Client: What chemical problem does this site on FlbD, a bacterial flagellar protein, pose for a nanobody?

Consultant: It mixes greasy side chains with charges of both signs and exposed backbone. A binder has to cover the greasy parts without stranding polar groups. Every structure and outcome here is computed, not measured.

Client: The target sequence is: MIRVSGLQGRELTLNADLIETIERTPDTIIKLTNERRYIVREAPEEVVRRVIEFRQAILSGPEIIDRSAPPRSPPQ

The starting nanobody is: QVQLVESVGGLVQPGDSLRLSCAASGPNVDYHILAWFRQVPGKEREFVSHIYPRGGTHYADSVEGRFTISRDSAKRTVYLQMNTLAPEDTAAYYCAAIEVDPGTGEYPERPDSWGQGTLVTVSS

Structure prediction before any mutation:
């Protein structure tokens, strides 16, 4: 989930997994895979940065150590 | 709820230019995407161009490079400058508007307001 702002500055949260395209114009246009469309105040680069930060935060949450990971431990 | 009134079209010759205008009135006009569509009799309306609230533009392939959309927020007017007109540009031209939710920025794909249309004829 990422925060973005409408034209009058009200925040909303979008499901980043639904973002299909981010179009660069003087306006920033976000199209979702469910065909919903949004004009937001944030620049396209800022939207992308927030998506990356969100995904990085998910991956850096509780550390899960996978001892079954194939290559580095195989006795075999 | 937005009202749209197009300028008078015209009869022109191939290669001529013509400028259409559309006066918009009603609530939140500045937050609307403004657009031009056209319709040849017997066909569905086709997209010509639109302009976002902050000035981003898109054009149909058939008119790109020849037509220019613009808007004047102070006059609440959208324009279509049509250059290098050809007989295939003959149609009824419609001004249209799509309301963008000023809080969320969400907007529908299809216009919710239409003008009555104005005829542009390019002689063959």
């Amino acid at each position: 989930m990422i925060r973005v702002s409408g034209l009058q500055g009200r925040e909303l949260t979008l499901n980043a997994d639904l973002i299909e395209t981010i179009e660069r114009t003087p306006d920033t246009i976000i199209k979702l895979t469910n065909e919903r469309r949004y004009i937001v105040r944030e620049a396209p680069e800022e939207v992308v940065r927030r998506v990356i930060e969100f995904r990085q935060a998910i991956l850096s949450g509780p550390e899960i150590i996978d001892r079954s990971a194939p290559p580095r431990s195989p006795p075999q | 709820q937005v009202q749209l009134v197009e300028s008078v079209g015209g009869l022109v010759q191939p290669g001529d230019s013509l400028r259409l205008s559309c006066a918009a009135s009603g609530p939140n006009v500045d937050y609307h995407i403004l657009a031009w569509f056209r319709q040849v009799p017997g066909k569905e309306r086709e997209f010509v161009s639109h302009i976002y609230p902050r000035g981003g533009t898109h054009y149909a392939d058939s008119v790109e490079g020849r037509f220019t959309i613009s808007r004047d927020s102070a006059k609440r007017t959208v324009y279509l400058q049509m250059n290098t007109l050809a007989p295939e540009d003959t149609a009824a031209y419609y001004c249209a508007a799509i309301e963008v939710d000023p809080g969320t920025g969400e907007y529908p794909e299809r216009p919710d307001s239409w003008g009555q249309g104005t005829l542009v004829t390019v002689s063959s």

Numbering runs sequentially along each chain. What does Gly56Tyr + Pro102Glu + Thr104Gly do?

Consultant: It ranks far worse, with no reliable pose. Binder Gly56 hydrogen-bonds through its backbone to target Asp27, and Pro102 pairs with the backbone of target Leu7 and Gln8. Either loop could be disturbed.

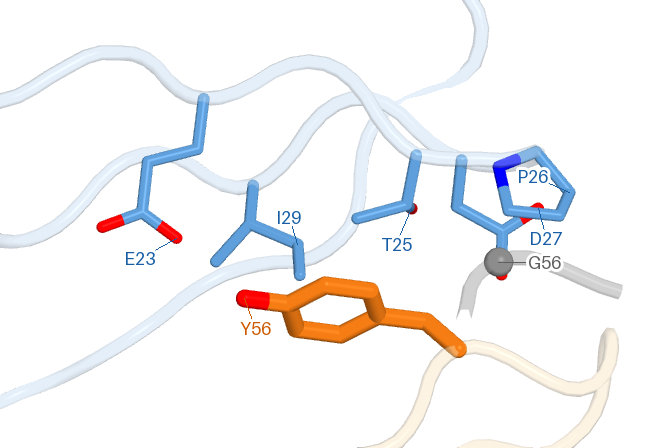
Gly56Tyr near target Thr25 and Asp27, with the old side chain gray, the new one orange and target residues blue. Dashes in these pictures mark polar contacts in a single prediction; the text goes by what most predictions agree on, which may be fewer bonds.

Client: And Tyr52His + Thr104Ser + Tyr107Leu?

Consultant: Far worse, and the placement is uncertain. Both tyrosines lie against target Ile39, so smaller side chains may leave that greasy surface poorly covered.

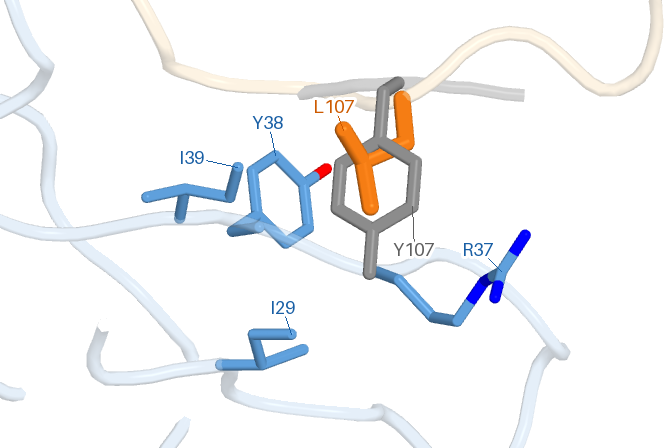
Tyr107Leu beside target Arg37, Tyr38 and Ile39.

Client: What about Gly105Tyr + Glu106Asn in CDR3?

Consultant: This candidate ranks worse and has no dependable pose. Asparagine cannot reproduce Glu106's salt bridge to target Arg36, and tyrosine may crowd Gly105's backbone bond to target Ile39.

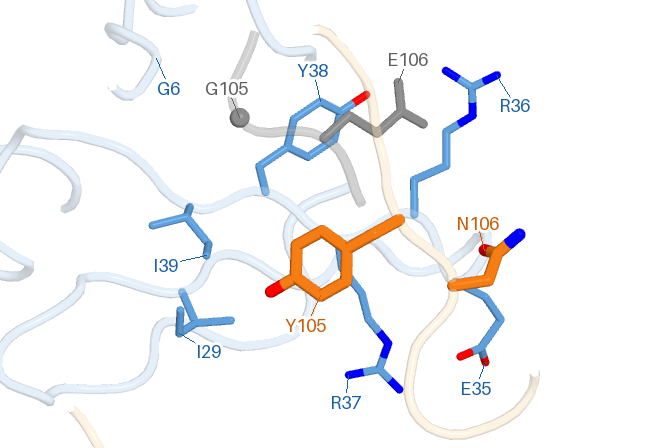
Gly105Tyr + Glu106Asn, laid onto the earlier pose, near target Arg36 and Ile39.

Client: Tyr31Asp + Tyr52Phe + Glu109Pro?

Consultant: The trio ranks far worse, without a clear pose. Tyr31 in CDR1 rests on target Leu7 and Gln8, which aspartate would cover poorly, but no single replacement can be blamed.

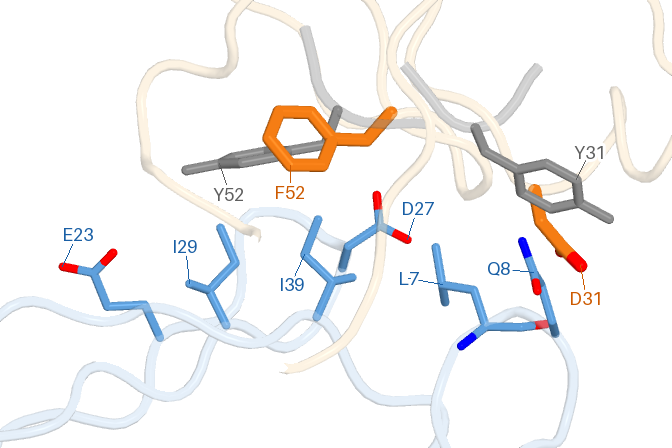
Tyr52Phe and Tyr31Asp near target Leu7, Gln8 and Ile39.

Client: How does Tyr52Asp + Glu106Val fare?

Consultant: It ranks far worse, and the model cannot place it confidently. Aspartate brings negative charge where the ring meets target Asp27, Ile29 and Ile39, while valine cannot pair with target Arg36.

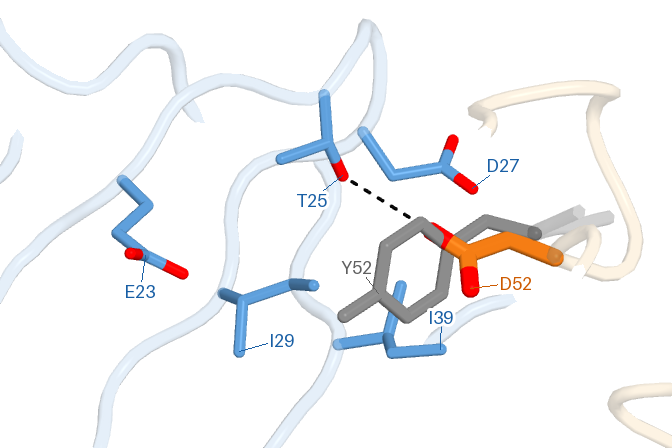
Tyr52Asp near target Asp27, Ile29 and Ile39.

Client: Gly56Trp + His58Tyr, both in CDR2?

Consultant: Worse, with an unresolved pose. Tryptophan may not fit where glycine approaches target Asp27, and His58's hydrogen bond to target Glu23 is also at stake.

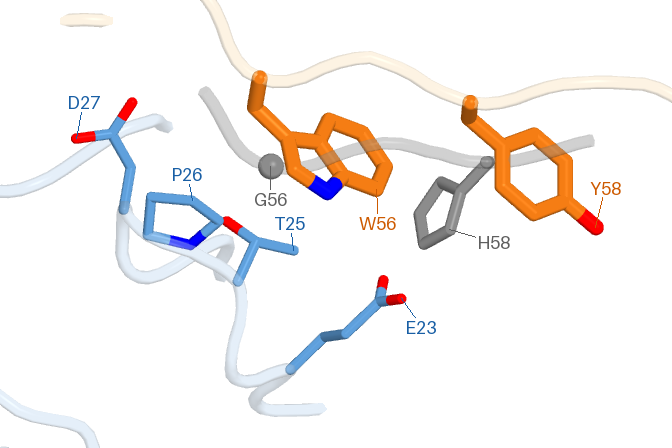
Gly56Trp + His58Tyr near target Glu23 and Asp27.

Client: And Tyr52Ala + Gly105Ile?

Consultant: That ranks far worse, with no trustworthy pose. Alanine removes a ring from target Ile29 and Ile39, and branched isoleucine may obstruct the backbone pairing at binder position 105.

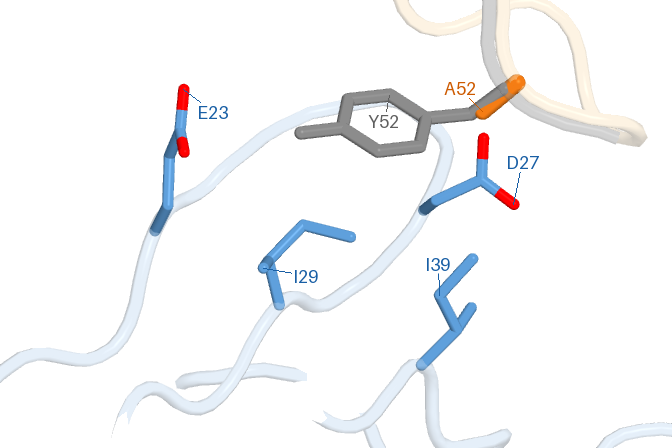
Tyr52Ala, laid onto the earlier pose, near target Ile29 and Ile39.

Client: What happens with Arg54Phe + Thr104Val?

Consultant: It ranks worse, its pose in doubt. Thr104 only grazes the target, whereas Arg54 lies against target Asp27, so losing a positive charge beside that acid may matter.

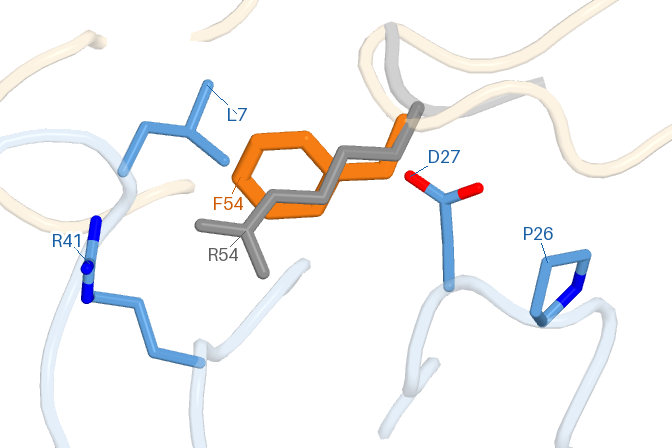
Arg54Phe near target Pro26 and Asp27.

Client: Arg54Lys + Tyr107Phe?

Consultant: This ranks better and becomes the running best. Lys54 keeps the charge and the backbone bond to target Asp27, and also touches target Pro26. Phe107 retains tyrosine's contacts with target Arg37, Tyr38 and Ile39 and adds Ile29, which plausibly suits a ring without a hydroxyl. Either replacement could be responsible.

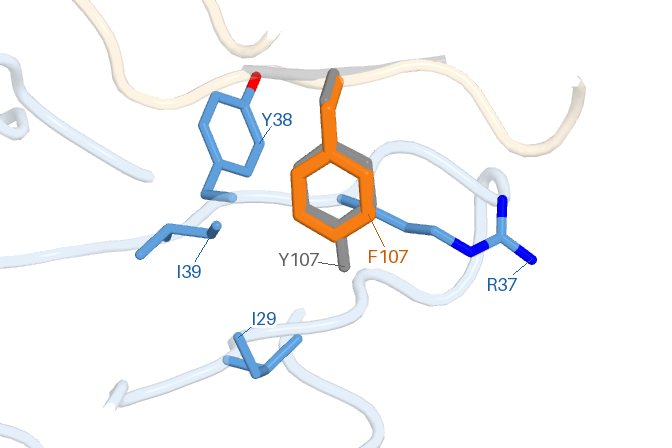
Tyr107Phe among target Ile29, Arg37, Tyr38 and Ile39.

Client: From there, Gly103Asp + Gly105Ala?

Consultant: The pair ranks better, and both are carried forward. Where Gly103 only brushes the target, aspartate forms a salt bridge with target Arg10. Ala105 keeps the backbone bond to target Ile39 and sets its methyl against Leu12. These gains appear to outweigh binder Pro102's lost backbone bonds to target Leu7 and Gln8.

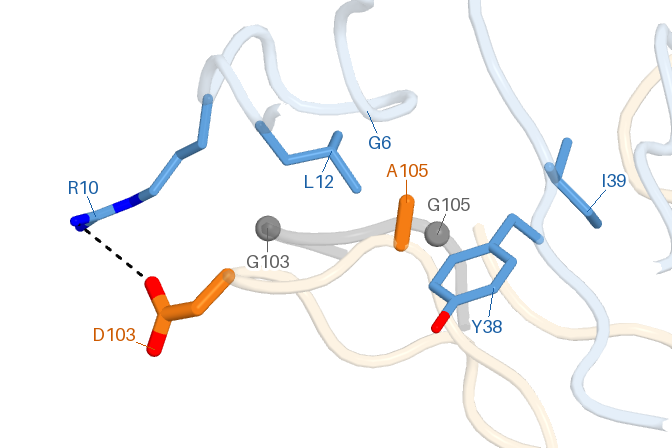
Gly105Ala and Gly103Asp near target Arg10, Leu12 and Ile39.

Client: Pro53Tyr + Thr104Glu?

Consultant: It ranks far worse and yields no convincing pose. Pro53 fits against target Leu7 and Ile39, where tyrosine may be too large. Glutamate at 104 could also strand a charge near target Leu12.

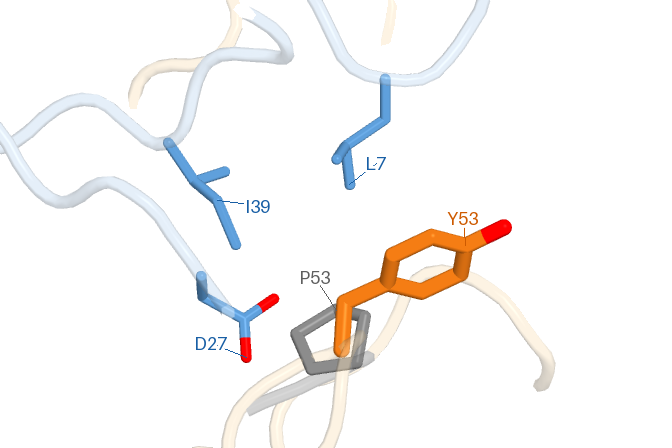
Pro53Tyr near target Leu7 and Ile39.

Client: What about Tyr52Phe + Pro108Ser + Glu109Asp?

Consultant: Better, so all three join the running best. Glu109 scarcely reaches target Arg37, but the shorter Asp109 forms a salt bridge with it. Phe52 keeps tyrosine's packing on target Asp27, Ile29 and Ile39, while Ser108 makes little contact. Binder Gly56 gains a backbone bond to target Thr25, and Lys54 leaves target Pro26. The credit cannot be divided.

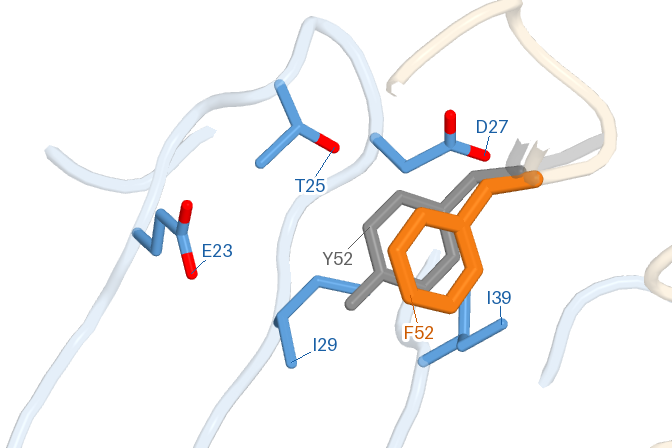
Tyr52Phe beside target Asp27, Ile29 and Ile39.

Client: And Phe52Arg + Ala105Gly?

Consultant: This candidate ranks far worse. Arg52 hydrogen-bonds to target Thr25 but gives up Ile39, and Gly105 loses the contact with target Leu12. New hydrogen bonds here and elsewhere apparently do not repay the lost hydrophobic packing.

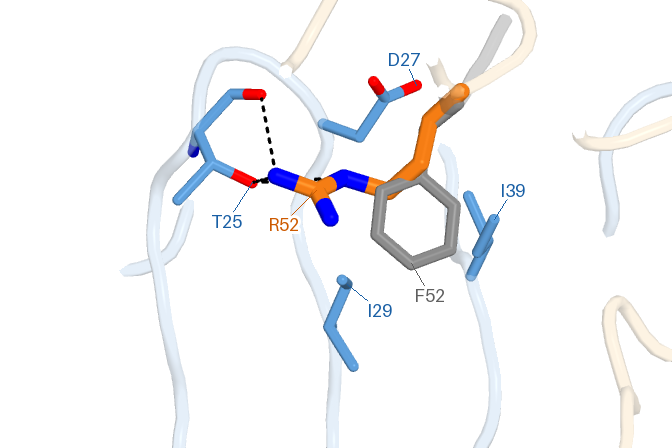
Phe52Arg near target Thr25, Asp27 and Ile39.

Client: Lys54Phe + Asp109Leu?

Consultant: The ranking is worse. Phe54 stays on target Asp27 and reaches Leu7, but Leu109 drops the salt bridge to target Arg37, and binder Phe52 slips off target Ile39. Removing two charges that face opposite ones probably costs more than the ring adds.

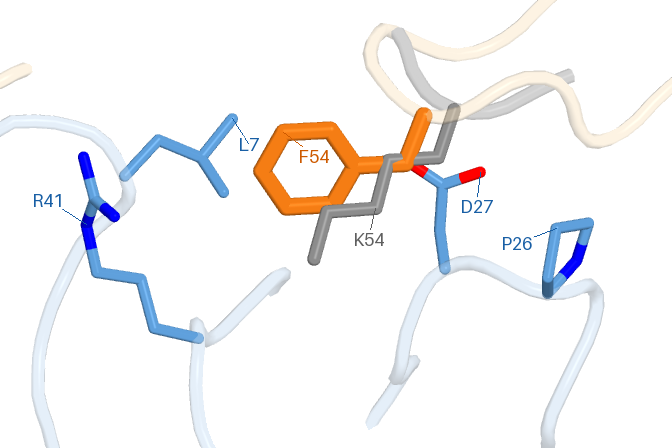
Lys54Phe near target Leu7 and Asp27.

Client: How about Gly56Asp + Phe107Val?

Consultant: Far worse, with no settled pose. Aspartate may be repelled by target Asp27, and valine is probably too short to span target Ile29, Tyr38 and Ile39 as the ring does.

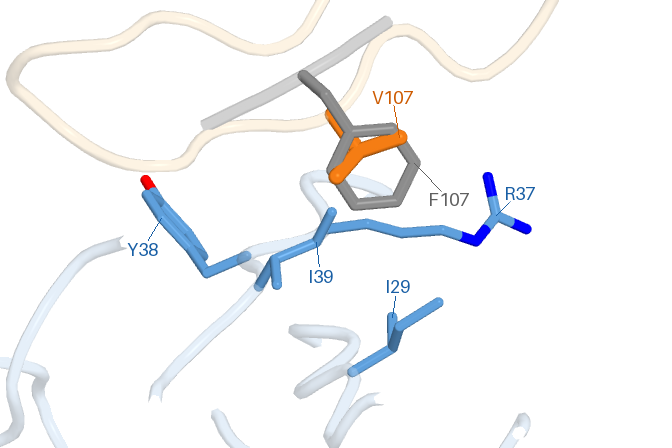
Phe107Val near target Ile29, Tyr38 and Ile39.

Client: Pro102Leu + Phe107Gln?

Consultant: It ranks far worse, and its position is unclear. Pro102 now only skims the target, so a polar amide in Phe107's greasy site is the likelier cause, although proline may also shape the loop.

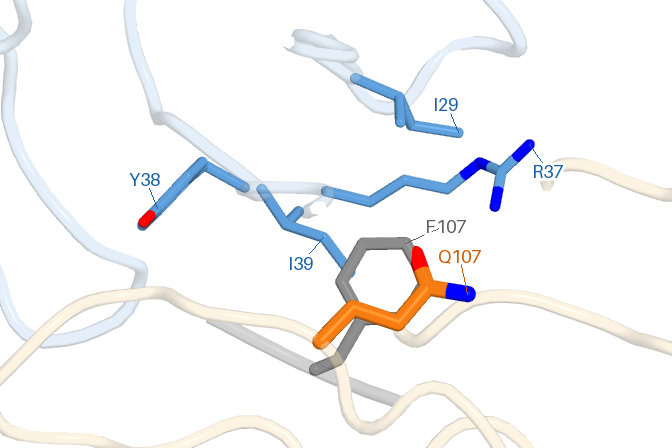
Phe107Gln near target Ile29 and Ile39.

Client: And Gly55Ser + Phe107Gln?

Consultant: That ranks far worse too. Gln107 holds onto target Arg37 but loses Ile29, Tyr38 and Ile39. Ser55 lacks glycine's backbone bond to target Asp27, and binder Asp109's salt bridge disappears, so both loops suffer.

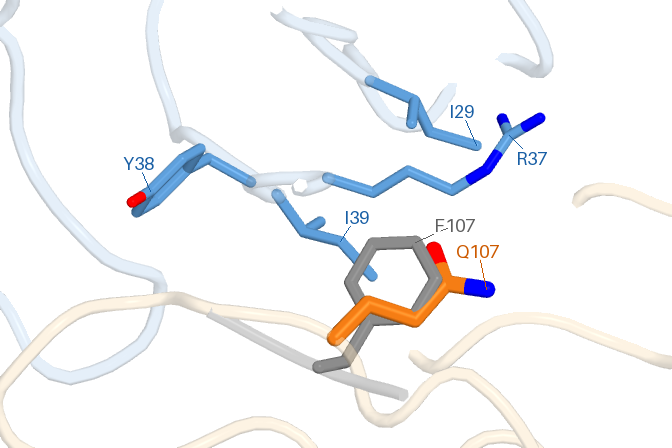
Phe107Gln beside target Arg37, Tyr38 and Ile39.

Client: What does Phe52Tyr + Pro102Phe do?

Consultant: It ranks worse. Phe102 gains packing on target Gln8 and Arg10, but Tyr52 misses target Ile39, and binder Gly56 loses its bond to target Thr25. Tyrosine reaches Ile39 in earlier designs, so its hydroxyl alone may not explain this.

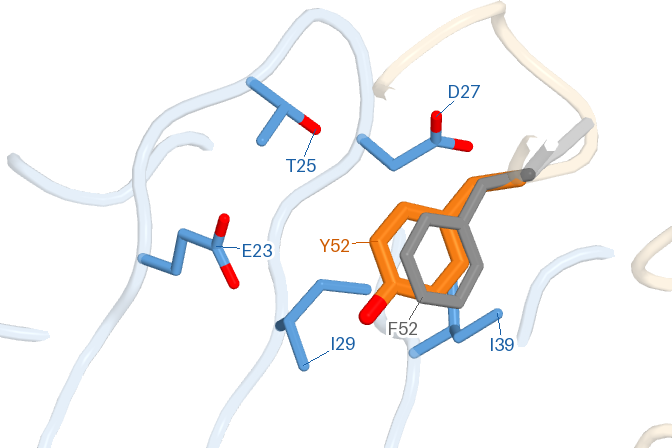
Phe52Tyr near target Thr25, Ile29 and Ile39.

Client: Which design is best overall?

Consultant: The one carrying Tyr52Phe + Arg54Lys + Gly103Asp + Gly105Ala + Tyr107Phe + Pro108Ser + Glu109Asp. It ranks far better than the start, with moderate confidence in its predicted interface.

Its sequence is: QVQLVESVGGLVQPGDSLRLSCAASGPNVDYHILAWFRQVPGKEREFVSHIFPKGGTHYADSVEGRFTISRDSAKRTVYLQMNTLAPEDTAAYYCAAIEVDPDTAEFSDRPDSWGQGTLVTVSS

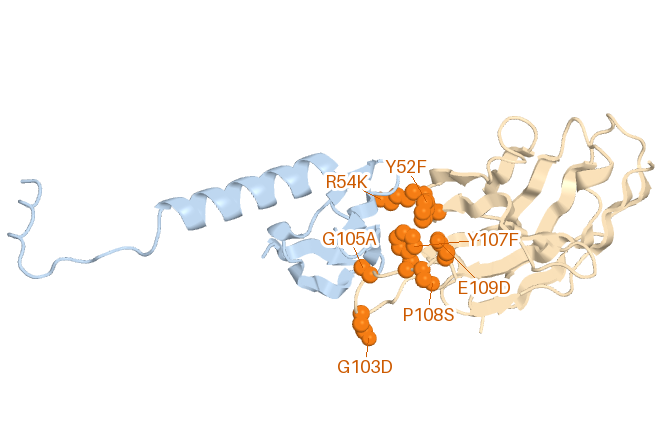
The whole final complex, target pale blue and binder pale orange, with side chains that differ from the start as orange spheres.

Client: So what does this target want from a binder?

Consultant: The predictions favor aromatic rings at binder positions 52 and 107, both phenylalanine in the best design, covering target Ile29 and Ile39. Binder Tyr31 and Pro53 cover target Leu7, and a small Ala105 touches target Leu12 while its backbone pairs with Ile39.

Around that core, they favor acids at binder 103, 106 and 109, facing target Arg10, Arg36 and Arg37 respectively. Near target Asp27 they favor a positive side chain at 54 and glycines at 55 and 56, whose backbones supply hydrogen bonds.

They argue against small or strongly polar substitutes for the two rings, bulk at 53, 56 or 105, and neutralizing the paired charges. Because every candidate combines replacements, each preference remains an inference.